# Fitting a minibinder to the strands and loops of a DUF2141 protein

How do you grip a surface that offers both backbone hydrogen-bonding groups and an aromatic ring next to a carboxylate? Polar groups that lose their water need new partners, while the nonpolar parts need close packing. That is the problem this bacterial DUF2141 domain-containing protein poses for a 69-residue minibinder. All structures and binding effects described here come from computer prediction, not bench experiments.

Target sequence: MAGTAPITMGTMNMTMAIITVITIMTIRMSKDVSVTRFLFACLLATLSAAPASAQVVEECDWVASAQTIVEPWEANTRTFSNGKVRLALLDTVEPAAGAMHILVLSPPIGELGDRQCRVISFSKGIGFTGIDFGQLNADYDPSRGLMFRVPGSIFENDVQRPKIIVFTVNQATGDITVDLD

Starting binder: QDLLYYYEMYPYLAPAQDDEQAQEEARERVLRELEAAGLGSRRSREALEEAFEAFEDGDEARARRLLEQ

This is the structural model for those sequences.
Amino acid sequence: MAGTAPITMGTMNMTMAIITVITIMTIRMSKDVSVTRFLFACLLATLSAAPASAQVVEECDWVASAQTIVEPWEANTRTFSNGKVRLALLDTVEPAAGAMHILVLSPPIGELGDRQCRVISFSKGIGFTGIDFGQLNADYDPSRGLMFRVPGSIFENDVQRPKIIVFTVNQATGDITVDLD
Amino acid sequence: QDLLYYYEMYPYLAPAQDDEQAQEEARERVLRELEAAGLGSRRSREALEEAFEAFEDGDEARARRLLEQ
């Protein structure tokens, strides 16, 4: 007789308690309209203040073609990782402000035996104003992987500014990161 | 061992095999790191160069064995 009601009441009490806690939390958020608006405004401000990623890495397209590779090719291409990684300097010969890009061929290898192909740009569709490819420096360590530094320039505030283009290549994932120093 | 740590840079810095000048540059890059760390004895440099040659010959196991001693 007594054993049946406690179990049923215990289950209903836990369910009611969970519903009550959720309801109270919902009501409190609703009743504090000023706090809710402030929290949304703070959240929106942080989202709208997303860090400007000036550099982009895109899949190869018209920017990366044989005719955009800067000549002489032997001075403007480099290989690493026993030939698995290839870099090339690209010049799209576009209007004034930024035509220079970096081609990256790297693992993973596709089903047809092709390497991943990416283009490093200053911003979407816009290259750097200069890249000193002859001064490209490469490094590796276990924590950073294969990392490159190359002097370049950008157009910023109506002037050309020198920058160091820093990028990493993860050959296991294909991820490429790019930053300016 | 310290030599193996510096050797591990070479497989990543090494160019395509038909580029002997770039191979020499990659070797020197690794050796400069070794010397900057104060580890650039003649014996250590010679061991790394033998390991580089073994790697370039496609024998990575031999390259590592040369350095584990």

Mutations are always in the binder, and residues numbered above 69 are the target's. Each variant is compared with the parent sequence, meaning the best design so far.

## 1. M9I/L13R

In binder helix 1, Met9 grazes target Asp139 and Tyr140, while Leu13 packs against Ala138 and Asp139. Predicted binding is far weaker, and the variant is dropped. No reliable pose emerges, so new contacts are unknown. Arginine might seem a match for Asp139, but partly burying its charge could cost more than pairing returns.

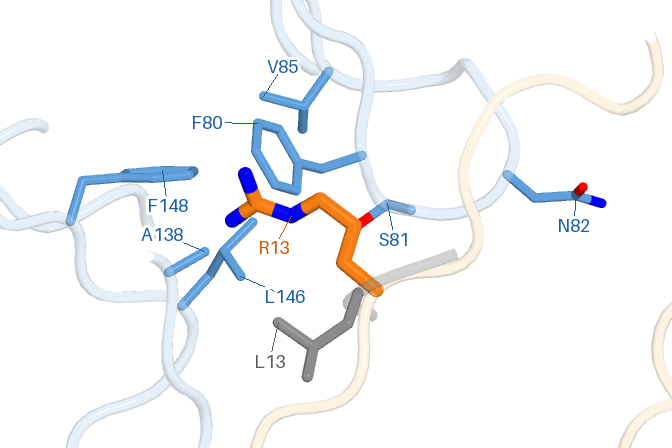
L13R overlaid on the parent pose near Ala138 and Leu146, with the old side chain gray, the new one orange and target residues blue. In every panel, a dashed line is a polar contact in that particular model; the text follows the consensus of the predictions, so the two can differ.

## 2. L13R/P15M

The same arginine replaces the packed Leu13, now alongside a change at loop residue Pro15, which lightly touches target Thr79, Phe80, Asn82 and Gly83. Computed binding drops sharply, with no dependable docking. Arginine is again suspect, though losing proline could also loosen the loop.

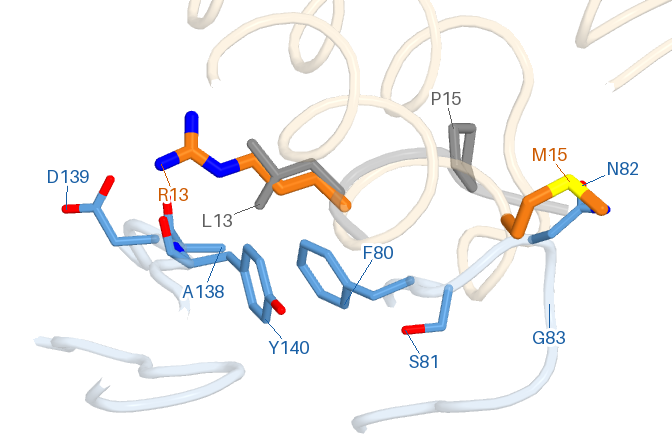
L13R/P15M overlaid on the parent pose near Phe80, Asn82 and Asp139.

## 3. Y5F/A14L

Tyr5 in helix 1 brushes target Pro142, and loop residue Ala14 forms backbone-to-backbone hydrogen bonds with Ser81 and Asn82. The calculation strongly disfavors this pair and cannot place the binder confidently. Where backbones meet so closely, leucine may be too large, although Tyr5's lost hydroxyl could also matter.

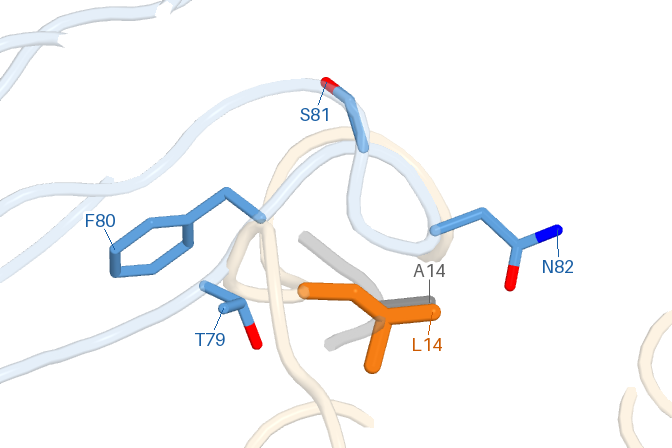
A14L overlaid on the parent pose beside Ser81 and Asn82.

## 4. R29Y/E33I

In helix 2, Arg29 forms a salt bridge with target Asp139, and Glu33 sits near that same negative charge. Replacing both is expected to reduce affinity greatly, and the pose becomes uncertain. Any relief from charge repulsion is probably outweighed by losing the salt bridge.

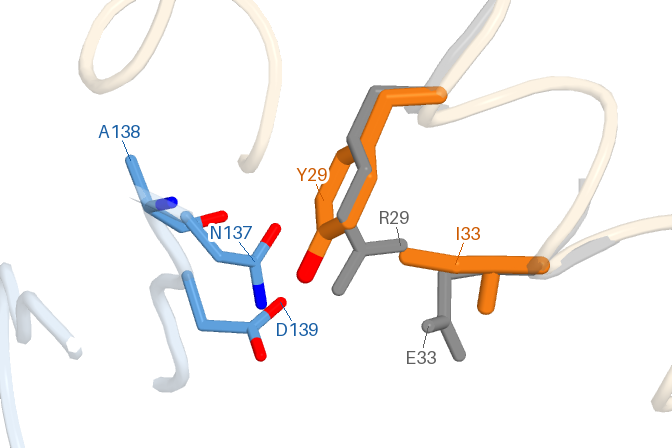
R29Y/E33I overlaid on the parent pose near Ala138 and Asp139.

## 5. M9Q/L13I

Met9, at the fringe of target Asp139 and Tyr140, turns polar, while Leu13, against Ala138 and Asp139, becomes its isomer. This is predicted to impair binding severely, leaving no trustworthy complex. Isoleucine branches nearer the backbone, so shape may matter as much as hydrophobicity, but glutamine could be responsible too.

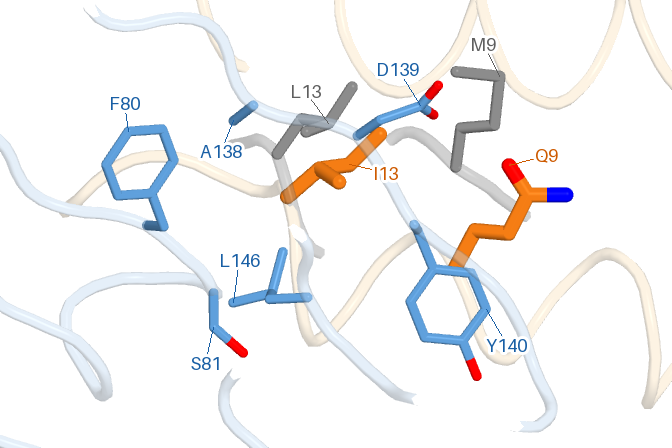
M9Q/L13I with Ala138, Asp139 and Tyr140.

## 6. A16L/F55V

Loop residue Ala16 rests on target Thr79 and hydrogen-bonds to it through its backbone. Phe55 in helix 3 lies against Asn82. Computed binding goes down steeply, and no convincing arrangement is found. Leucine may crowd Thr79, or valine may fall short of Asn82.

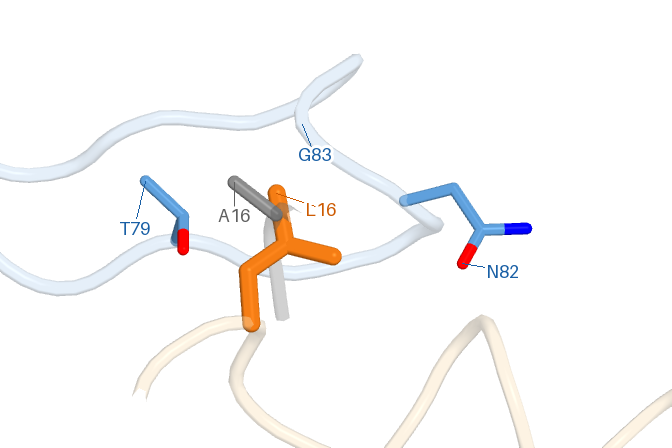
A16L near Thr79, Asn82 and Gly83.

## 7. M9Q/P15Y

Both original residues make only glancing contacts, Met9 with target Asp139 and Tyr140, and Pro15 with Thr79 and its neighbors. Predicted binding is much weaker, without a settled pose. Proline restricts backbone rotation, so it may contribute by shaping the loop between hydrogen-bonding Ala14 and Ala16.

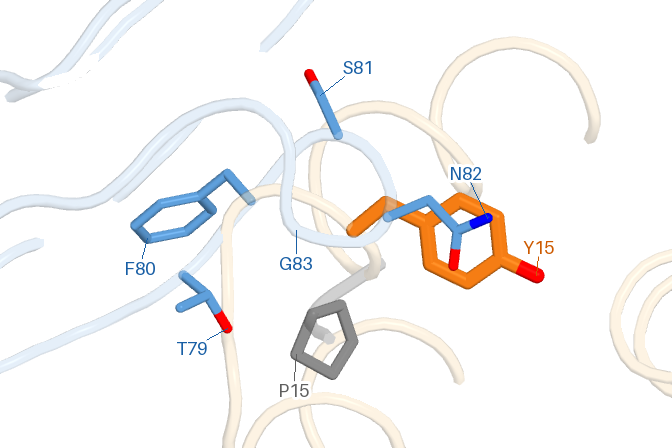
P15Y overlaid on the parent pose along Thr79 to Gly83.

## 8. Y5I/Q17T

Tyr5 skims target Pro142, and loop residue Gln17 skims Asn82. The variant is heavily disfavored by the calculation, and its placement is unreliable. Both replacements are shorter and beta-branched, but such faint original contacts do not explain so large a loss.

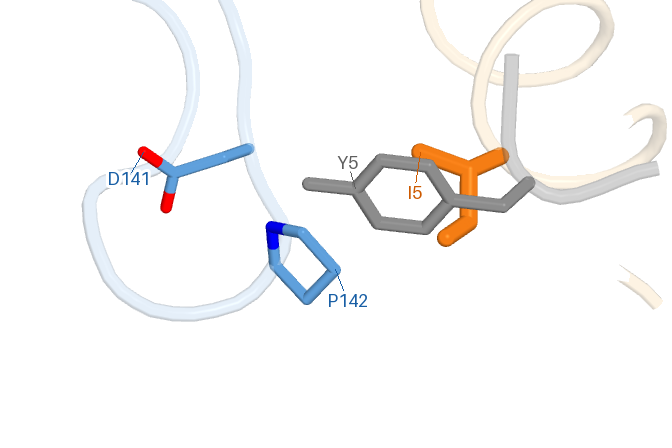
Y5I overlaid on the parent pose near Asp141 and Pro142.

## 9. L13H/A14Y

Rings replace Leu13, which covers target Ala138 and Asp139, and Ala14, whose backbone pairs with Ser81 and Asn82. The change is expected to reduce affinity drastically, and no credible pose results. Histidine may be too polar, or tyrosine may push the backbones apart.

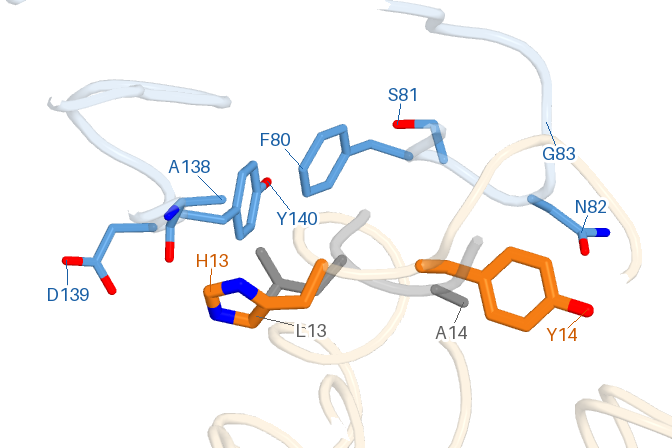
L13H/A14Y overlaid on the parent pose near Ser81, Asn82 and Ala138.

## 10. P15H/Q17E

Pro15 and Gln17 both lightly touch target Asn82, with the proline also near Thr79, Phe80 and Gly83. Computed binding falls a long way, with the docking unresolved. The loop may lose rigidity, and glutamate cannot donate a side-chain hydrogen bond as glutamine can.

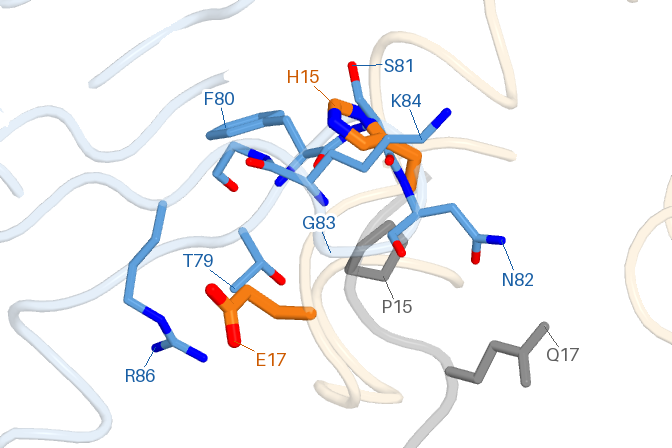
P15H/Q17E overlaid on the parent pose near Asn82, Gly83 and Arg86.

## 11. L13S/P15S

Serines replace Leu13, packed on target Ala138 and Asp139, and Pro15, beside Thr79 and Phe80. This is predicted to impair binding greatly, so the starting design remains the parent sequence. No firm pose is available. Crowding is an unlikely cause with serine, which points toward lost packing or lost loop stiffness.

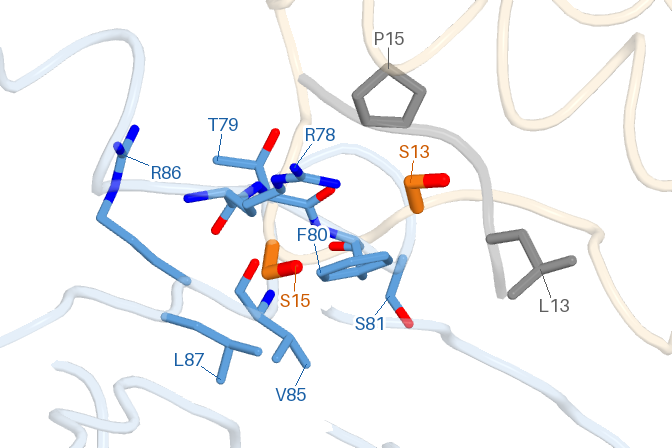
L13S/P15S overlaid on the parent pose near Thr79, Phe80 and Ser81.

## 12. P11L/A14S

Pro11 in helix 1 makes slight contact with target Ser81 and Asn82, the residues that pair with Ala14's backbone. Predicted binding is far stronger, and this variant becomes the parent sequence.

Ser14 keeps the backbone pairing and adds a hydrogen bond from its hydroxyl to Asn82's backbone. Leu11 stays peripheral. Elsewhere, binder Tyr5 now packs on Tyr140, and Tyr12 on Gly145 and Leu146. Serine plausibly fits where leucine and tyrosine were too bulky, and removing Pro11 may let the helix seat better. Neither mutation is tested alone, so the credit is shared.

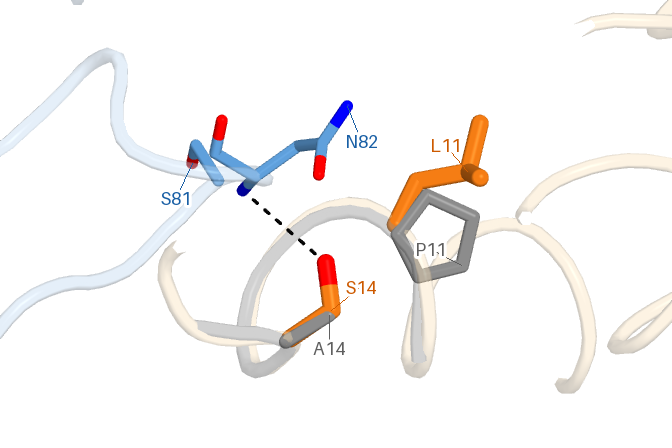
P11L/A14S beside Ser81 and Asn82.

## 13. Y5W/Y12F

Tyr5 now lies against target Tyr140 and Pro142. Tyr12, also in helix 1, packs on Tyr140, Gly145 and Leu146 while its backbone bonds to Ser81. Computed binding goes down markedly, and the parent sequence stays. Trp5 keeps Pro142 but loses Tyr140, and Phe12 loses Gly145. The backbone bonds survive, suggesting that poorer ring packing is the cost.

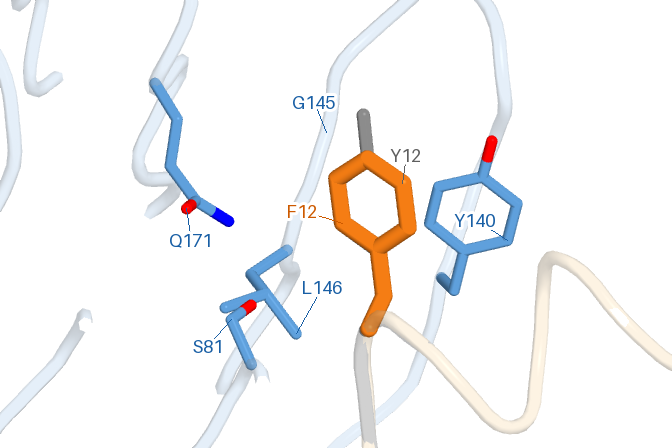
Y12F among Ser81, Tyr140, Gly145 and Leu146.

## 14. A16D/V30R

Ala16 packs against and hydrogen-bonds to target Thr79, whereas Val30 in helix 2 has no consistent target contact. The calculation strongly disfavors the pair and yields no reliable complex. Like leucine earlier, aspartate may overfill alanine's space, though Arg30 could instead disturb the binder's fold.

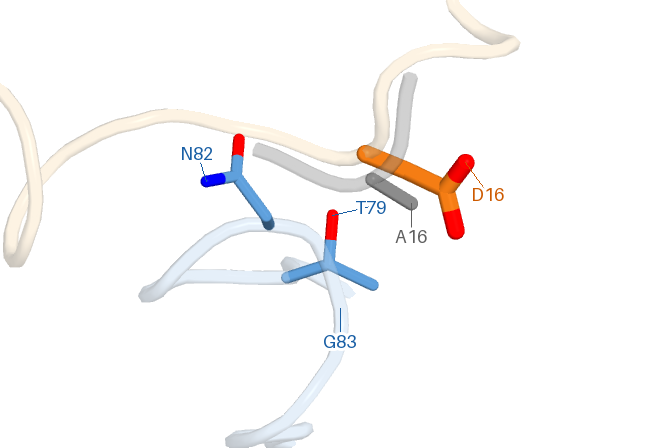
A16D near Thr79, Asn82 and Gly83.

## 15. E8A/Y12F

Glu8 in helix 1 just reaches target Tyr140, and Tyr12 spans Tyr140, Gly145 and Leu146. Predicted binding is weaker, so neither mutation is kept. Ala8 gains packing on Tyr140, but Phe12 again loses Gly145. That repeated loss suggests tyrosine's hydroxyl helps fill this spot, although removing Glu8 may contribute.

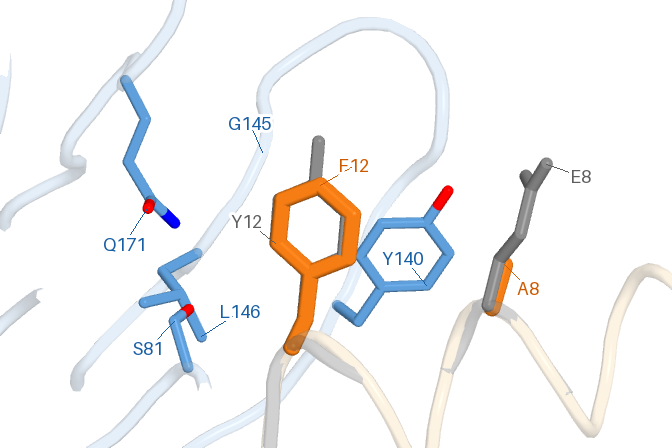
E8A/Y12F with Tyr140, Gly145 and Leu146.

## 16. M9K/L11M

In the current parent sequence, Met9 packs on target Tyr140 and Leu11 grazes Ser81 and Asn82. The pair is expected to enhance affinity, and both mutations are carried forward.

Lys9 retains the Tyr140 packing and adds a salt bridge to Asp139, while Met11 remains marginal. Lysine looks like the main contributor, though it is not isolated. Its hydrocarbon stem can lie on the ring while its charged tip reaches the carboxylate, a combination that isoleucine and glutamine cannot offer.

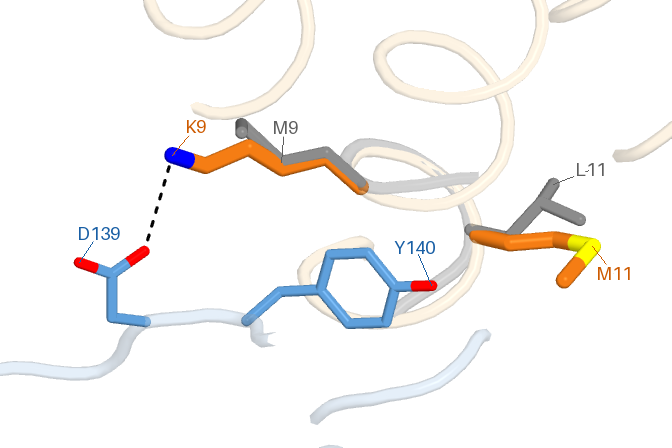
M9K/L11M with Asp139 and Tyr140.

## 17. R29N/F55W

Arg29 bridges to target Asp139 and hydrogen-bonds to Ala138's backbone, while Phe55 rests on Asn82. Computed binding goes down, and the variant is set aside. Trp55 still packs on Asn82, but Asn29 makes no lasting contact. As with tyrosine at position 29, losing the long, positive side chain is the likeliest cause.

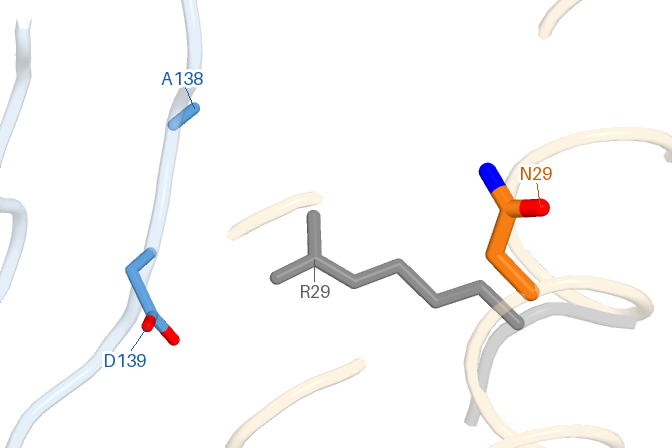
R29N near Ala138 and Asp139.

## 18. L13K/P15R

Positive charges replace Leu13, against target Ala138 and Asp139, and Pro15, at the edge of Thr79 and Phe80. This is predicted to impair binding severely, with no confident placement, and the parent sequence stands. Being near Asp139 is apparently not enough to justify a charge, though losing proline may also account for the result.

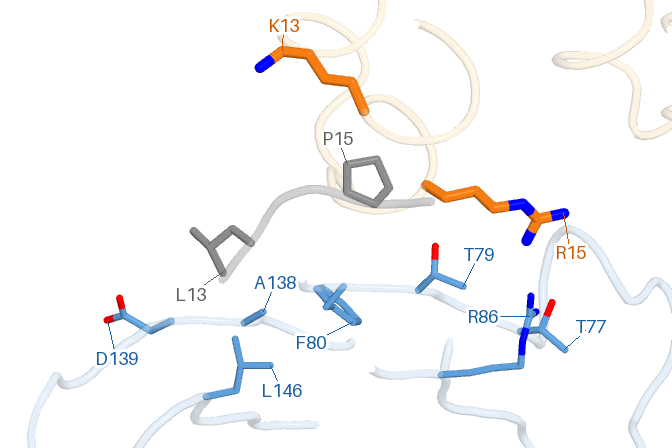
L13K/P15R near Thr79, Phe80, Ala138 and Asp139.

## The resulting design

The best design is variant 16, which differs from the start by M9K/P11M/A14S. Its predicted binding is far stronger than the starting binder's, and its interface is modelled with confidence.

Final binder: QDLLYYYEKYMYLSPAQDDEQAQEEARERVLRELEAAGLGSRRSREALEEAFEAFEDGDEARARRLLEQ

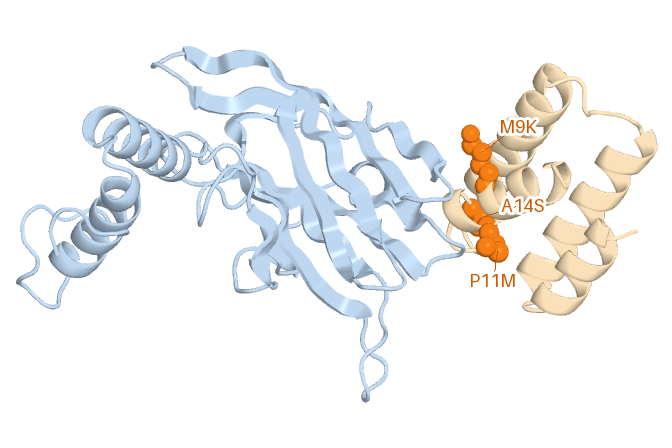
The final complex, with the target pale blue, the binder pale orange and side chains that differ from the start as orange spheres.

## What this target wants

Along target Thr79 to Asn82, the predictions favor close hydrogen bonding through the backbones of binder Tyr12, Ser14 and Ala16. Position 14 suits a small hydroxyl-bearing residue, and position 16 a small nonpolar one. Gln17 hydrogen-bonds to Asn82, and an aromatic residue at 55 packs against it.

Around target Tyr140, they favor tyrosines at binder positions 5 and 12, with Glu8 hydrogen-bonding to the target's tyrosine. Target Asp139 is best met by long, positive side chains at 9 and 29, with leucine at 13 packed alongside. Position 11 accepts leucine or methionine.

The calculations argue against bulk at 14 or 16, other rings at 5 or 12, and removing Arg29. Every variant that replaces Leu13 or Pro15 also loses heavily in predicted binding. Since all mutations come in pairs, these preferences are inferences from recurring patterns and modelled contacts.